Interviewer: The target is the nucleotide-binding universal stress UspA family protein from Niveibacterium, with this sequence: MFHKILVAIDGSDASAHTLDVAAGLAITHEALLIVAHALDENLLPARHGGEPFGSRVDVQRVWRAEGEAVLAAARKHLDRPHLRIETLLLESDSLRADDQIADAVTANGVDLVVIGSHGRRGIQRWVLGSVAERVARKVECSVFVVRVRAPA

The starting minibinder is: MITVRIKKPEGFEGPGFQLEIEETEEEFYFFSPDLAELEEEVEREGGEVVWTLEELYEKDGRSLVDFIEVILR

The two are predicted to dock like this:
Amino acid sequence: MFHKILVAIDGSDASAHTLDVAAGLAITHEALLIVAHALDENLLPARHGGEPFGSRVDVQRVWRAEGEAVLAAARKHLDRPHLRIETLLLESDSLRADDQIADAVTANGVDLVVIGSHGRRGIQRWVLGSVAERVARKVECSVFVVRVRAPA
Amino acid sequence: MITVRIKKPEGFEGPGFQLEIEETEEEFYFFSPDLAELEEEVEREGGEVVWTLEELYEKDGRSLVDFIEVILR
């Protein structure tokens, strides 16, 4: 029986499936669903083709706003009865997404992590994505990784 | 009848499985500290098994069956 489920999303179109699976588990177990999105400053592109010398505060402000939009969309997608949802924006100057997720698991007493992972086209066998694999190796709670398929 | 193919993930230490629902071909991984007994059973069978949901429930209880039922909706 799980009590707190964390689902990690990246805001892609594929997040809806991952969110639906996590919500189904949360309803089944009467668990709190924490929807998490990790901001990784090391993966920031040059800001949309813009000059990297924009104020770091301004870039971080924009990136946070984009992350909050991801979480708001997830909350809207999951608006249904009997589902308790919290959202959590994870950010760090130095940690990669998998470390940020692992820290959130500990800080929030999470007992199940749900992560979506894309299958590779033309591969006979689905291969676990690097973020999902690193999270599974780091956390001591259960981890459920769902294959996320490309649209037809 | 729903059947599930279960095997150890390649190169991963610790309790965890790669699973495929044969009827829908949906795949997932499940890692948990509570799978040691199930892992021993799978290893005893040669490292890969195909079980019905009923057989899986008898061996693991509700953990994996609940996940599969949510995936199946």

Designer: All structures and effects on binding here are computed estimates, untested by experiment.

Interviewer: What happens when the binder takes p.Phe28Tyr and p.Phe30Ile?

Designer: That mutant ranks worse than the starting design, our template. Both positions lie on the binder's third strand, against the target's Phe144. Tyr28 reaches the target's Val146 as well, while the shorter Ile30 loses the target's Ser142. Either replacement could be responsible.

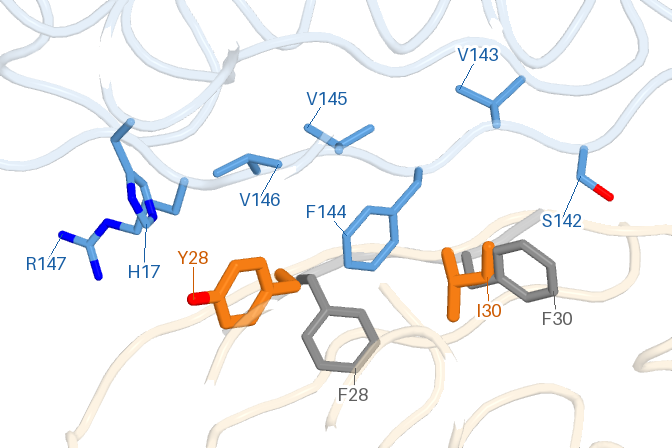
Binder replacements p.Phe28Tyr and p.Phe30Ile beside target residues Ser142, Phe144 and Val146, with old side chains gray, new ones orange and the target's residues blue. Throughout, dashed lines are the polar contacts of just the one model drawn; a bond that most other predictions lack is treated as absent in the text.

Interviewer: And p.Glu10Pro with p.Glu25Val?

Designer: By the model, it is less likely to bind. The binder's loop residue Glu10 forms a salt bridge with the target's Arg125, and its Glu25 hydrogen-bonds to the backbone of the target's Arg149. Neither new residue keeps a lasting contact, so removing these acidic side chains may loosen the interface.

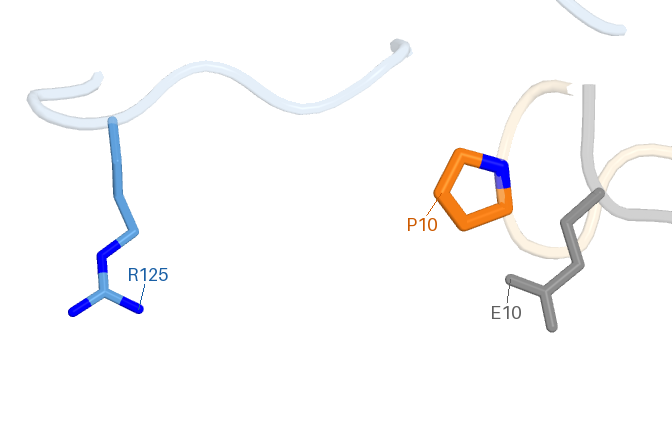
Binder replacement p.Glu10Pro near the target's Arg125.

Interviewer: What about p.Thr24Trp, in a binder loop?

Designer: It ranks far worse. Neither threonine nor tryptophan touches the target consistently, so the contacts don't explain it. Perhaps the bulky ring disturbs the loop leading into the third strand.

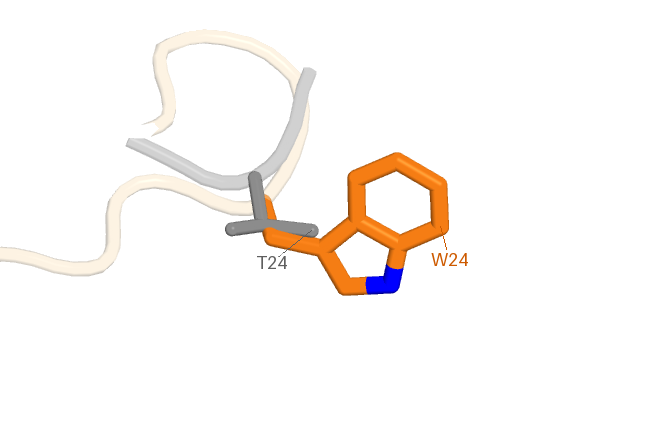
Binder replacement p.Thr24Trp, with no target residue near enough to draw.

Interviewer: How does p.Glu27Asp fare alongside p.Phe67Tyr?

Designer: Far worse, and the model cannot place the binder reliably. In the template, Glu27 makes a salt bridge and a backbone hydrogen bond with the target's Arg147. Phe67, on the binder's third helix, rests against the target's Phe2, Leu25, Leu112 and Phe144. Aspartate shortens the charge's reach and tyrosine brings a hydroxyl to an oily patch; either might hurt.

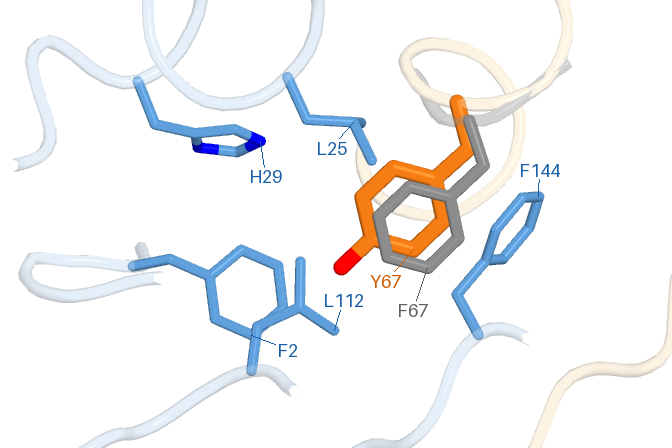
Binder replacement p.Phe67Tyr among the target's Phe2, Leu25, His29, Leu112 and Phe144.

Interviewer: Suppose the only replacement is p.Phe67Trp.

Designer: The mutant ranks worse. Tryptophan meets the same target residues as phenylalanine, while the binder's Tyr29 loses its hydrogen bond to the backbone of the target's Trp126. The larger ring finds no new partner, and I suspect it crowds the patch.

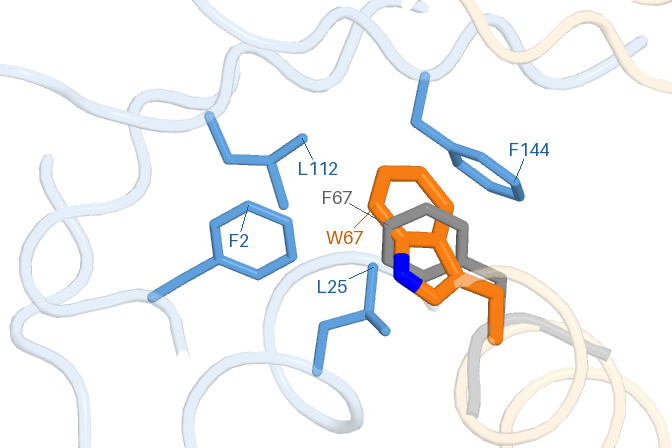
Binder replacement p.Phe67Trp with the target's Phe2, Leu25, Leu112 and Phe144.

Interviewer: What does p.Phe31Ala do?

Designer: It makes binding far less likely, by the model. Phe31, on the binder's third strand, covers the target's Leu128, Ala136 and Val143. Alanine keeps the backbone hydrogen bond to Val143 but none of that packing, and the binder's Tyr29 again loses its bond to the target's Trp126. Backbone pairing apparently cannot make up for the missing hydrophobic ring.

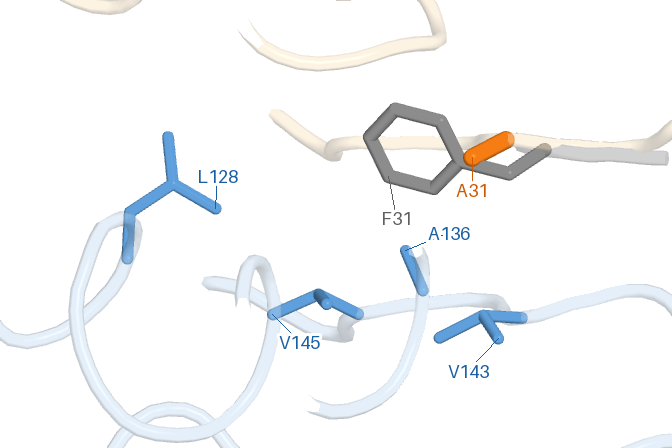
Binder replacement p.Phe31Ala facing the target's Leu128, Ala136, Val143 and Val145.

Interviewer: How about p.Phe28Tyr on its own?

Designer: This ranks worse than the template. Tyr28 stays on the target's Phe144 and adds Val146, and the binder's Ile71 picks up the target's Val21. Those gains don't account for the drop. One possibility is that the hydroxyl is costly to bury in nonpolar surroundings.

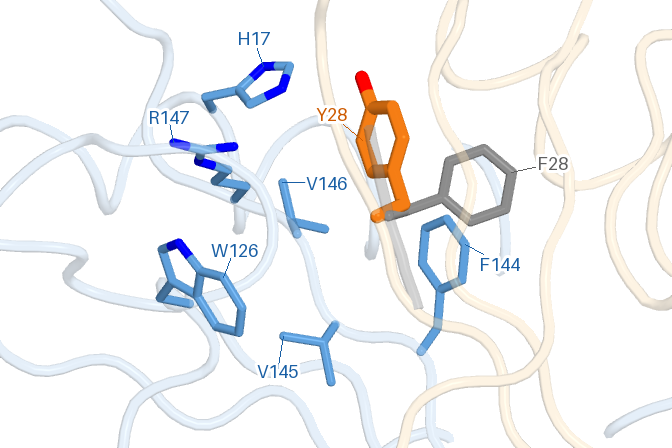
Binder replacement p.Phe28Tyr near the target's His17, Phe144 and Val146.

Interviewer: What comes of p.Lys7Ser with p.Glu27Arg?

Designer: A worse rank. Serine removes a positive charge on the binder's first strand near the target's Arg125, but Arg27 turns the salt bridge with the target's Arg147 into a meeting of like charges. Other contacts rearrange, with the binder's Phe28 leaving the target's Phe144. The charge reversal is a plausible cause, though it isn't isolated here.

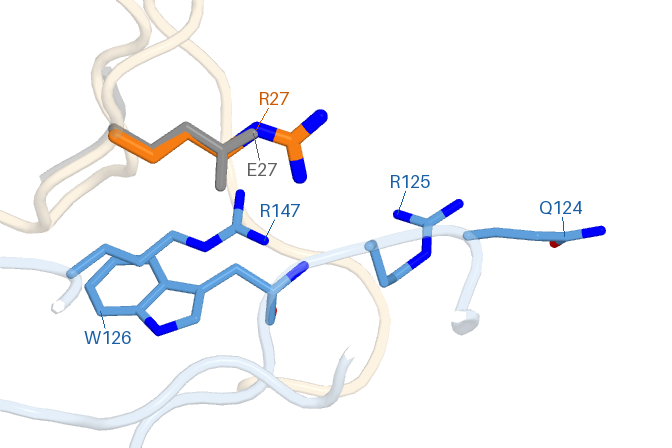
Binder replacement p.Glu27Arg beside the target's Arg125, Trp126 and Arg147.

Interviewer: And p.Phe28Tyr together with p.Phe30Tyr?

Designer: The model makes this one less likely to bind. Tyr30 gains a hydrogen bond to the target's Ser142 and contact with its Val143, while the binder's Tyr29 loses its bond to the target's Trp126. Since Tyr28 already ranks worse alone, we can only say that Tyr30 doesn't bring the mutant back to the template's level.

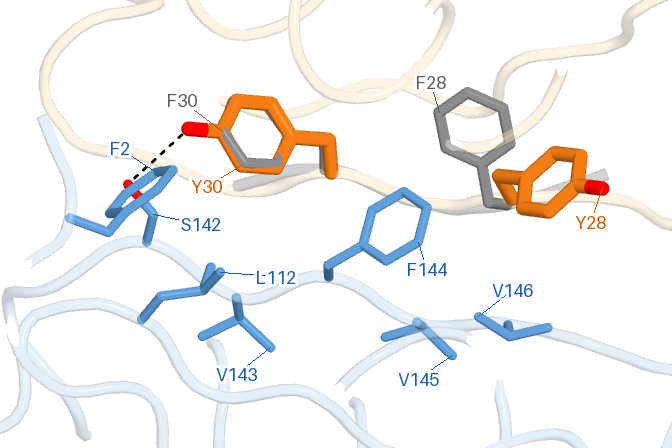
Binder replacements p.Phe28Tyr and p.Phe30Tyr along the target's Ser142, Val143, Phe144 and Val146.

Interviewer: What if we take p.Phe30Glu and p.Phe67Glu?

Designer: The mutant ranks far worse, with no dependable placement on the target. Both original rings lie against the target's Phe144. Putting carboxylates there would replace hydrophobic packing with charges that are costly to pull out of water and may repel each other.

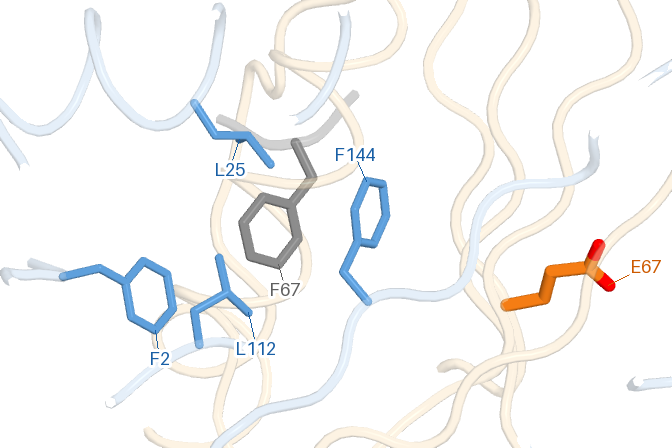
Binder replacement p.Phe67Glu, laid onto the template's pose, with the target's Phe2, Leu25, Leu112 and Phe144.

Interviewer: Where does p.Ile71Leu land?

Designer: It ranks better and becomes the template. On the binder's third helix, Ile71 touches the target's Phe144, whereas leucine touches Val21 too. Leucine branches farther from the backbone and generally suits helices, which may improve the fit. The binder's Arg73 also gains a hydrogen bond to the target's Thr28. The bond from the binder's Tyr29 to the target's Trp126 disappears here as well, so it seems dispensable.

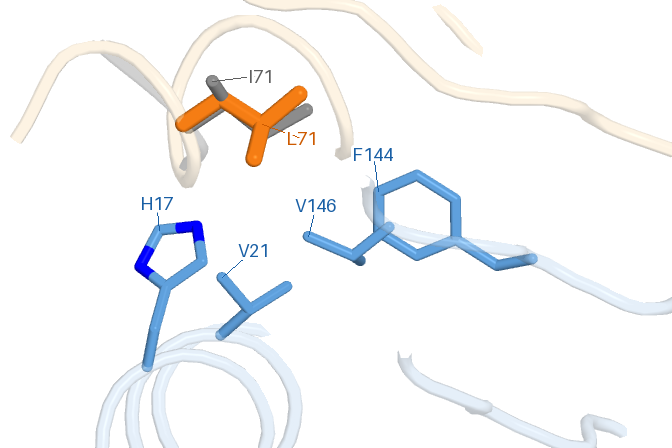
Binder replacement p.Ile71Leu near the target's His17, Val21, Phe144 and Val146.

Interviewer: On that template, what about p.Phe30Trp with p.Phe67Arg?

Designer: By the model, binding is far less likely, and the binder's position is uncertain. Tryptophan adds bulk where Phe30 meets the target's Ser142 and Phe144, and arginine brings a charge to the hydrophobic patch under Phe67. Crowding, charge burial or both could explain it.

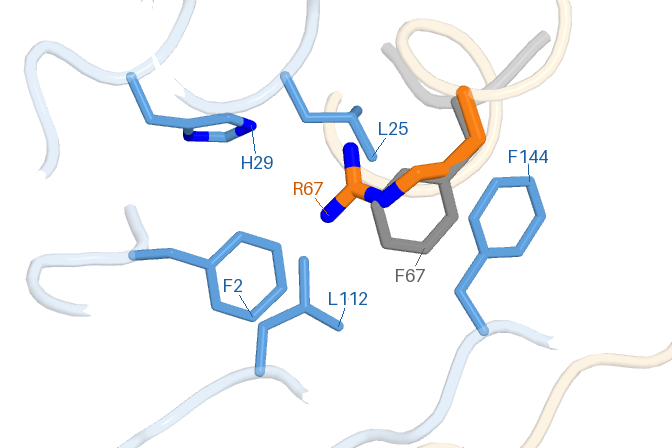
Binder replacement p.Phe67Arg among the target's Phe2, Leu25, His29, Leu112 and Phe144.

Interviewer: How do p.Phe12Lys and p.Asp66Met do together?

Designer: They rank far worse, leaving no trustworthy pose. In the template, the binder's loop residue Phe12 lies on the target's Glu133, Ala136 and Arg137, and its helix residue Asp66 hydrogen-bonds to the target's His29. Lysine would trade a flat ring for a positive charge near Arg137, and methionine is poorly suited to that hydrogen bond. Their effects can't be separated.

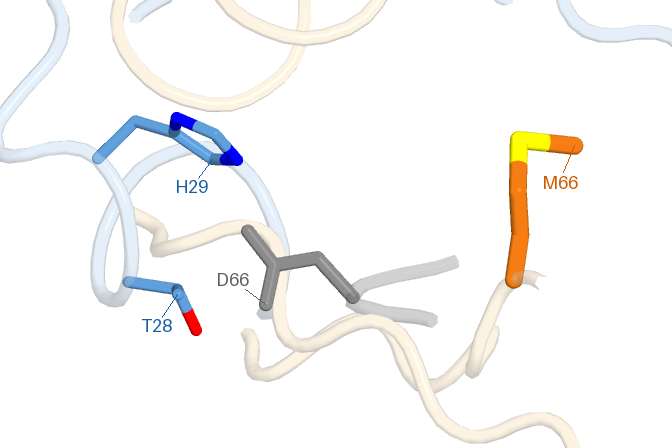
Binder replacement p.Asp66Met, laid onto the template's pose, by the target's Thr28 and His29.

Interviewer: What is the result of p.Ser63Asp with p.Phe67Ile?

Designer: This mutant is more likely to bind, by the model, and both replacements enter the template. On the binder's third helix, Ser63 only grazes the target's Met1, while Asp63 rests against its Phe2. Ile67 keeps the target's Leu25 and Phe144 but gives up Phe2 and Leu112, and the binder's Phe30 now reaches Phe2. The binder's Arg73 loses its bond to the target's Thr28. A smaller hydrophobic residue at 67 may let its neighbors settle closer, but neither replacement can take the credit alone.

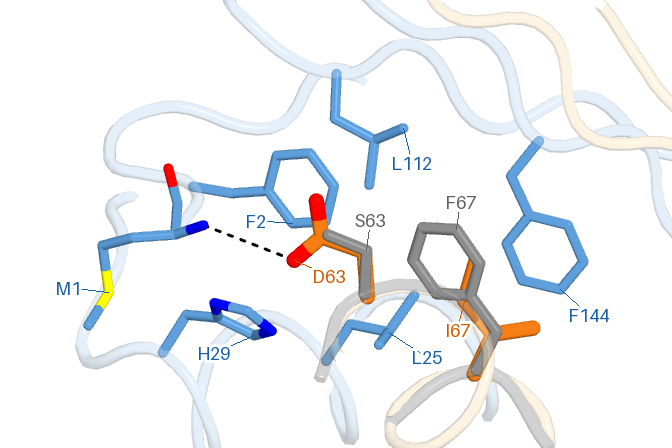
Binder replacements p.Ser63Asp and p.Phe67Ile with the target's Met1, Phe2, Leu25 and Phe144.

Interviewer: And p.Phe12Trp combined with p.Phe30Ile?

Designer: It ranks worse than the new template. Trp12 holds on to the target's Ala136 and Arg137 but loses Glu133, and the binder's Gly11 loses its backbone hydrogen bond with Arg137. Ile30 keeps only the target's Phe144, giving up Phe2 and Ser142. Both sites seem to fit less closely, so either could matter.

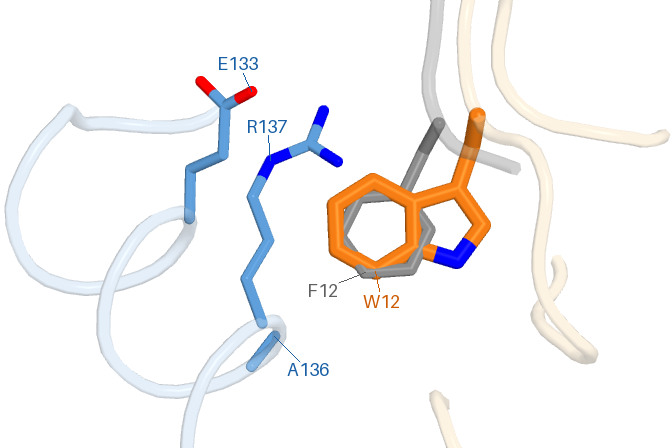
Binder replacement p.Phe12Trp against the target's Glu133, Ala136 and Arg137.

Interviewer: What happens with p.Gly16Ala and p.Glu27Pro?

Designer: The rank is far worse. Position 16, on the binder's second strand, has no stable target contact before or after. Pro27 touches the target's Trp126 and Arg147 but cannot form the salt bridge, and the binder's Glu26 loses its hydrogen bond to the target's His17. Proline tends to distort strands, though alanine might also strain the fold.

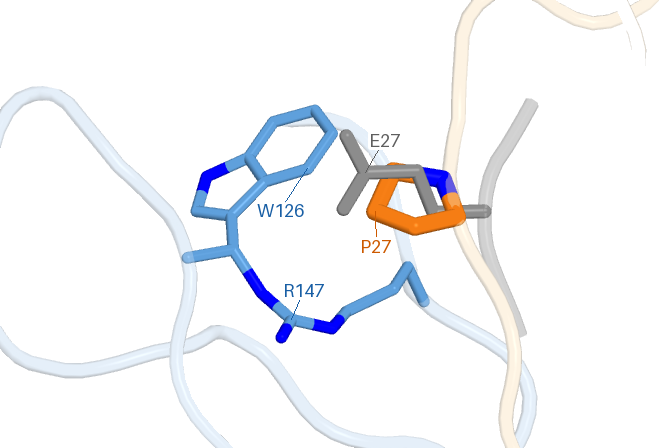
Binder replacement p.Glu27Pro beside the target's Trp126 and Arg147.

Interviewer: And if p.Glu27Pro comes with p.Arg73Gln instead?

Designer: That too is far less likely to bind, by the model. The salt bridge to the target's Arg147 and the bond to its His17 vanish again. At the binder's tail, Arg73 only brushes the target's Gly24 and Thr28, so glutamine gives up little. Proline, shared by both mutants, is the likelier cause.

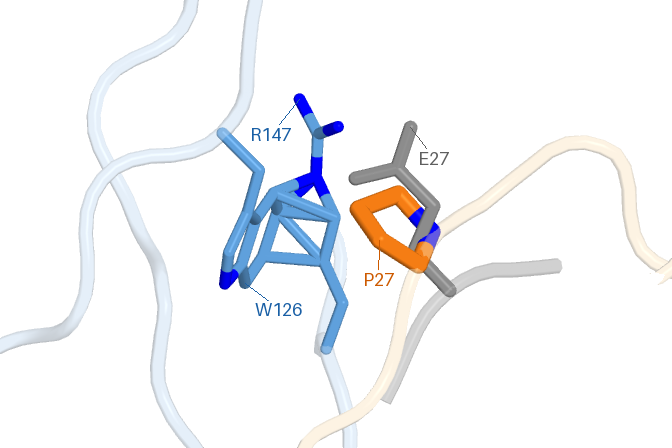
Binder replacement p.Glu27Pro with the target's Trp126 and Arg147.

Interviewer: What does p.Phe12Glu do by itself?

Designer: It ranks worse. Glutamate gains a salt bridge with the target's Arg137, but sits near the target's similarly charged Glu133 and loses contact with Ala136. The ring's packing appears to be worth more than an ion pair in this spot of mixed charge.

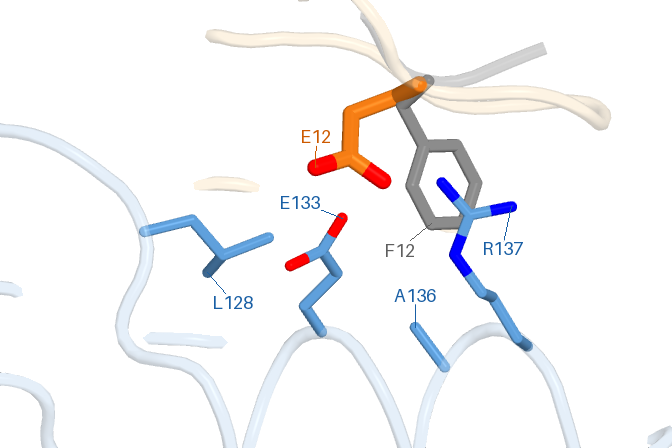
Binder replacement p.Phe12Glu near the target's Leu128, Glu133, Ala136 and Arg137.

Interviewer: How does p.Phe28His compare?

Designer: It ranks far worse, and the binder shifts on the target. His28 touches the target's Phe144 and Val146 and hydrogen-bonds to the backbone of Arg147. Meanwhile the binder's Glu26, Phe30 and Asp66 lose the target's His17, Phe2 and His29, respectively. Together with the tyrosine result, this suggests that a ring with polar atoms suits the position poorly.

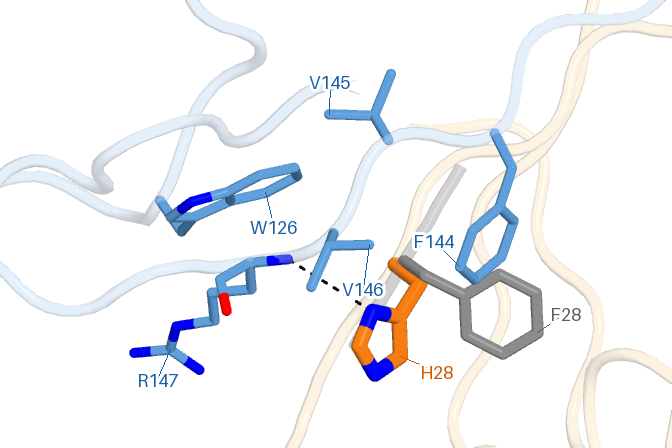
Binder replacement p.Phe28His by the target's Phe144, Val146 and Arg147.

Interviewer: Which design comes out best overall?

Designer: The template carrying p.Ser63Asp, p.Phe67Ile and p.Ile71Leu, which ranks far better than the start and has a confidently predicted interface. Its sequence is: MITVRIKKPEGFEGPGFQLEIEETEEEFYFFSPDLAELEEEVEREGGEVVWTLEELYEKDGRDLVDIIEVLLR

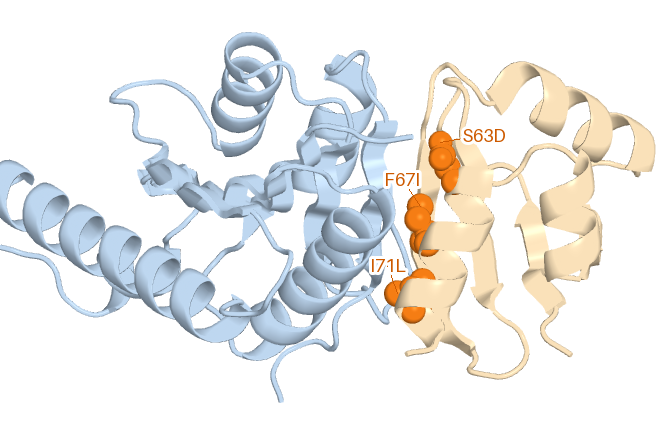
The whole final complex, with the target pale blue, the binder pale orange and the side chains that differ from the start as orange spheres.

Interviewer: So what does this target want from a binder?

Designer: The predictions favor a strand that pairs with the target's Val143 and Val145 through the backbones of binder residues 31 and 29. Along it, they favor phenylalanine at 28 and 30 against the target's Phe144, and at 31 over its Leu128 and Ala136. Beside the strand, they favor a helix with aliphatic side chains, the binder's Ile67, Val70 and Leu71, covering the target's Val21, Leu25 and Phe144.

Around that core, the best design keeps Phe12 on the target's Ala136 and Arg137, and Asp63 against its Phe2. Acidic binder residues meet the target's polar side chains: Glu10 with Arg125, Glu26 with His17, Glu27 with Arg147 and Asp66 with His29. The evidence for these acids is weaker, since none is replaced alone.

In the binder, the predictions argue against polar rings at 28, alanine at 31, glutamate at 12 and tryptophan at 24 or 67. Less directly, they discourage charges at 30 and 67 and proline or a positive charge at 27. They favor a well-fitted hydrophobic core over extra contacts, as several mutants gain a hydrogen bond or salt bridge and still rank worse.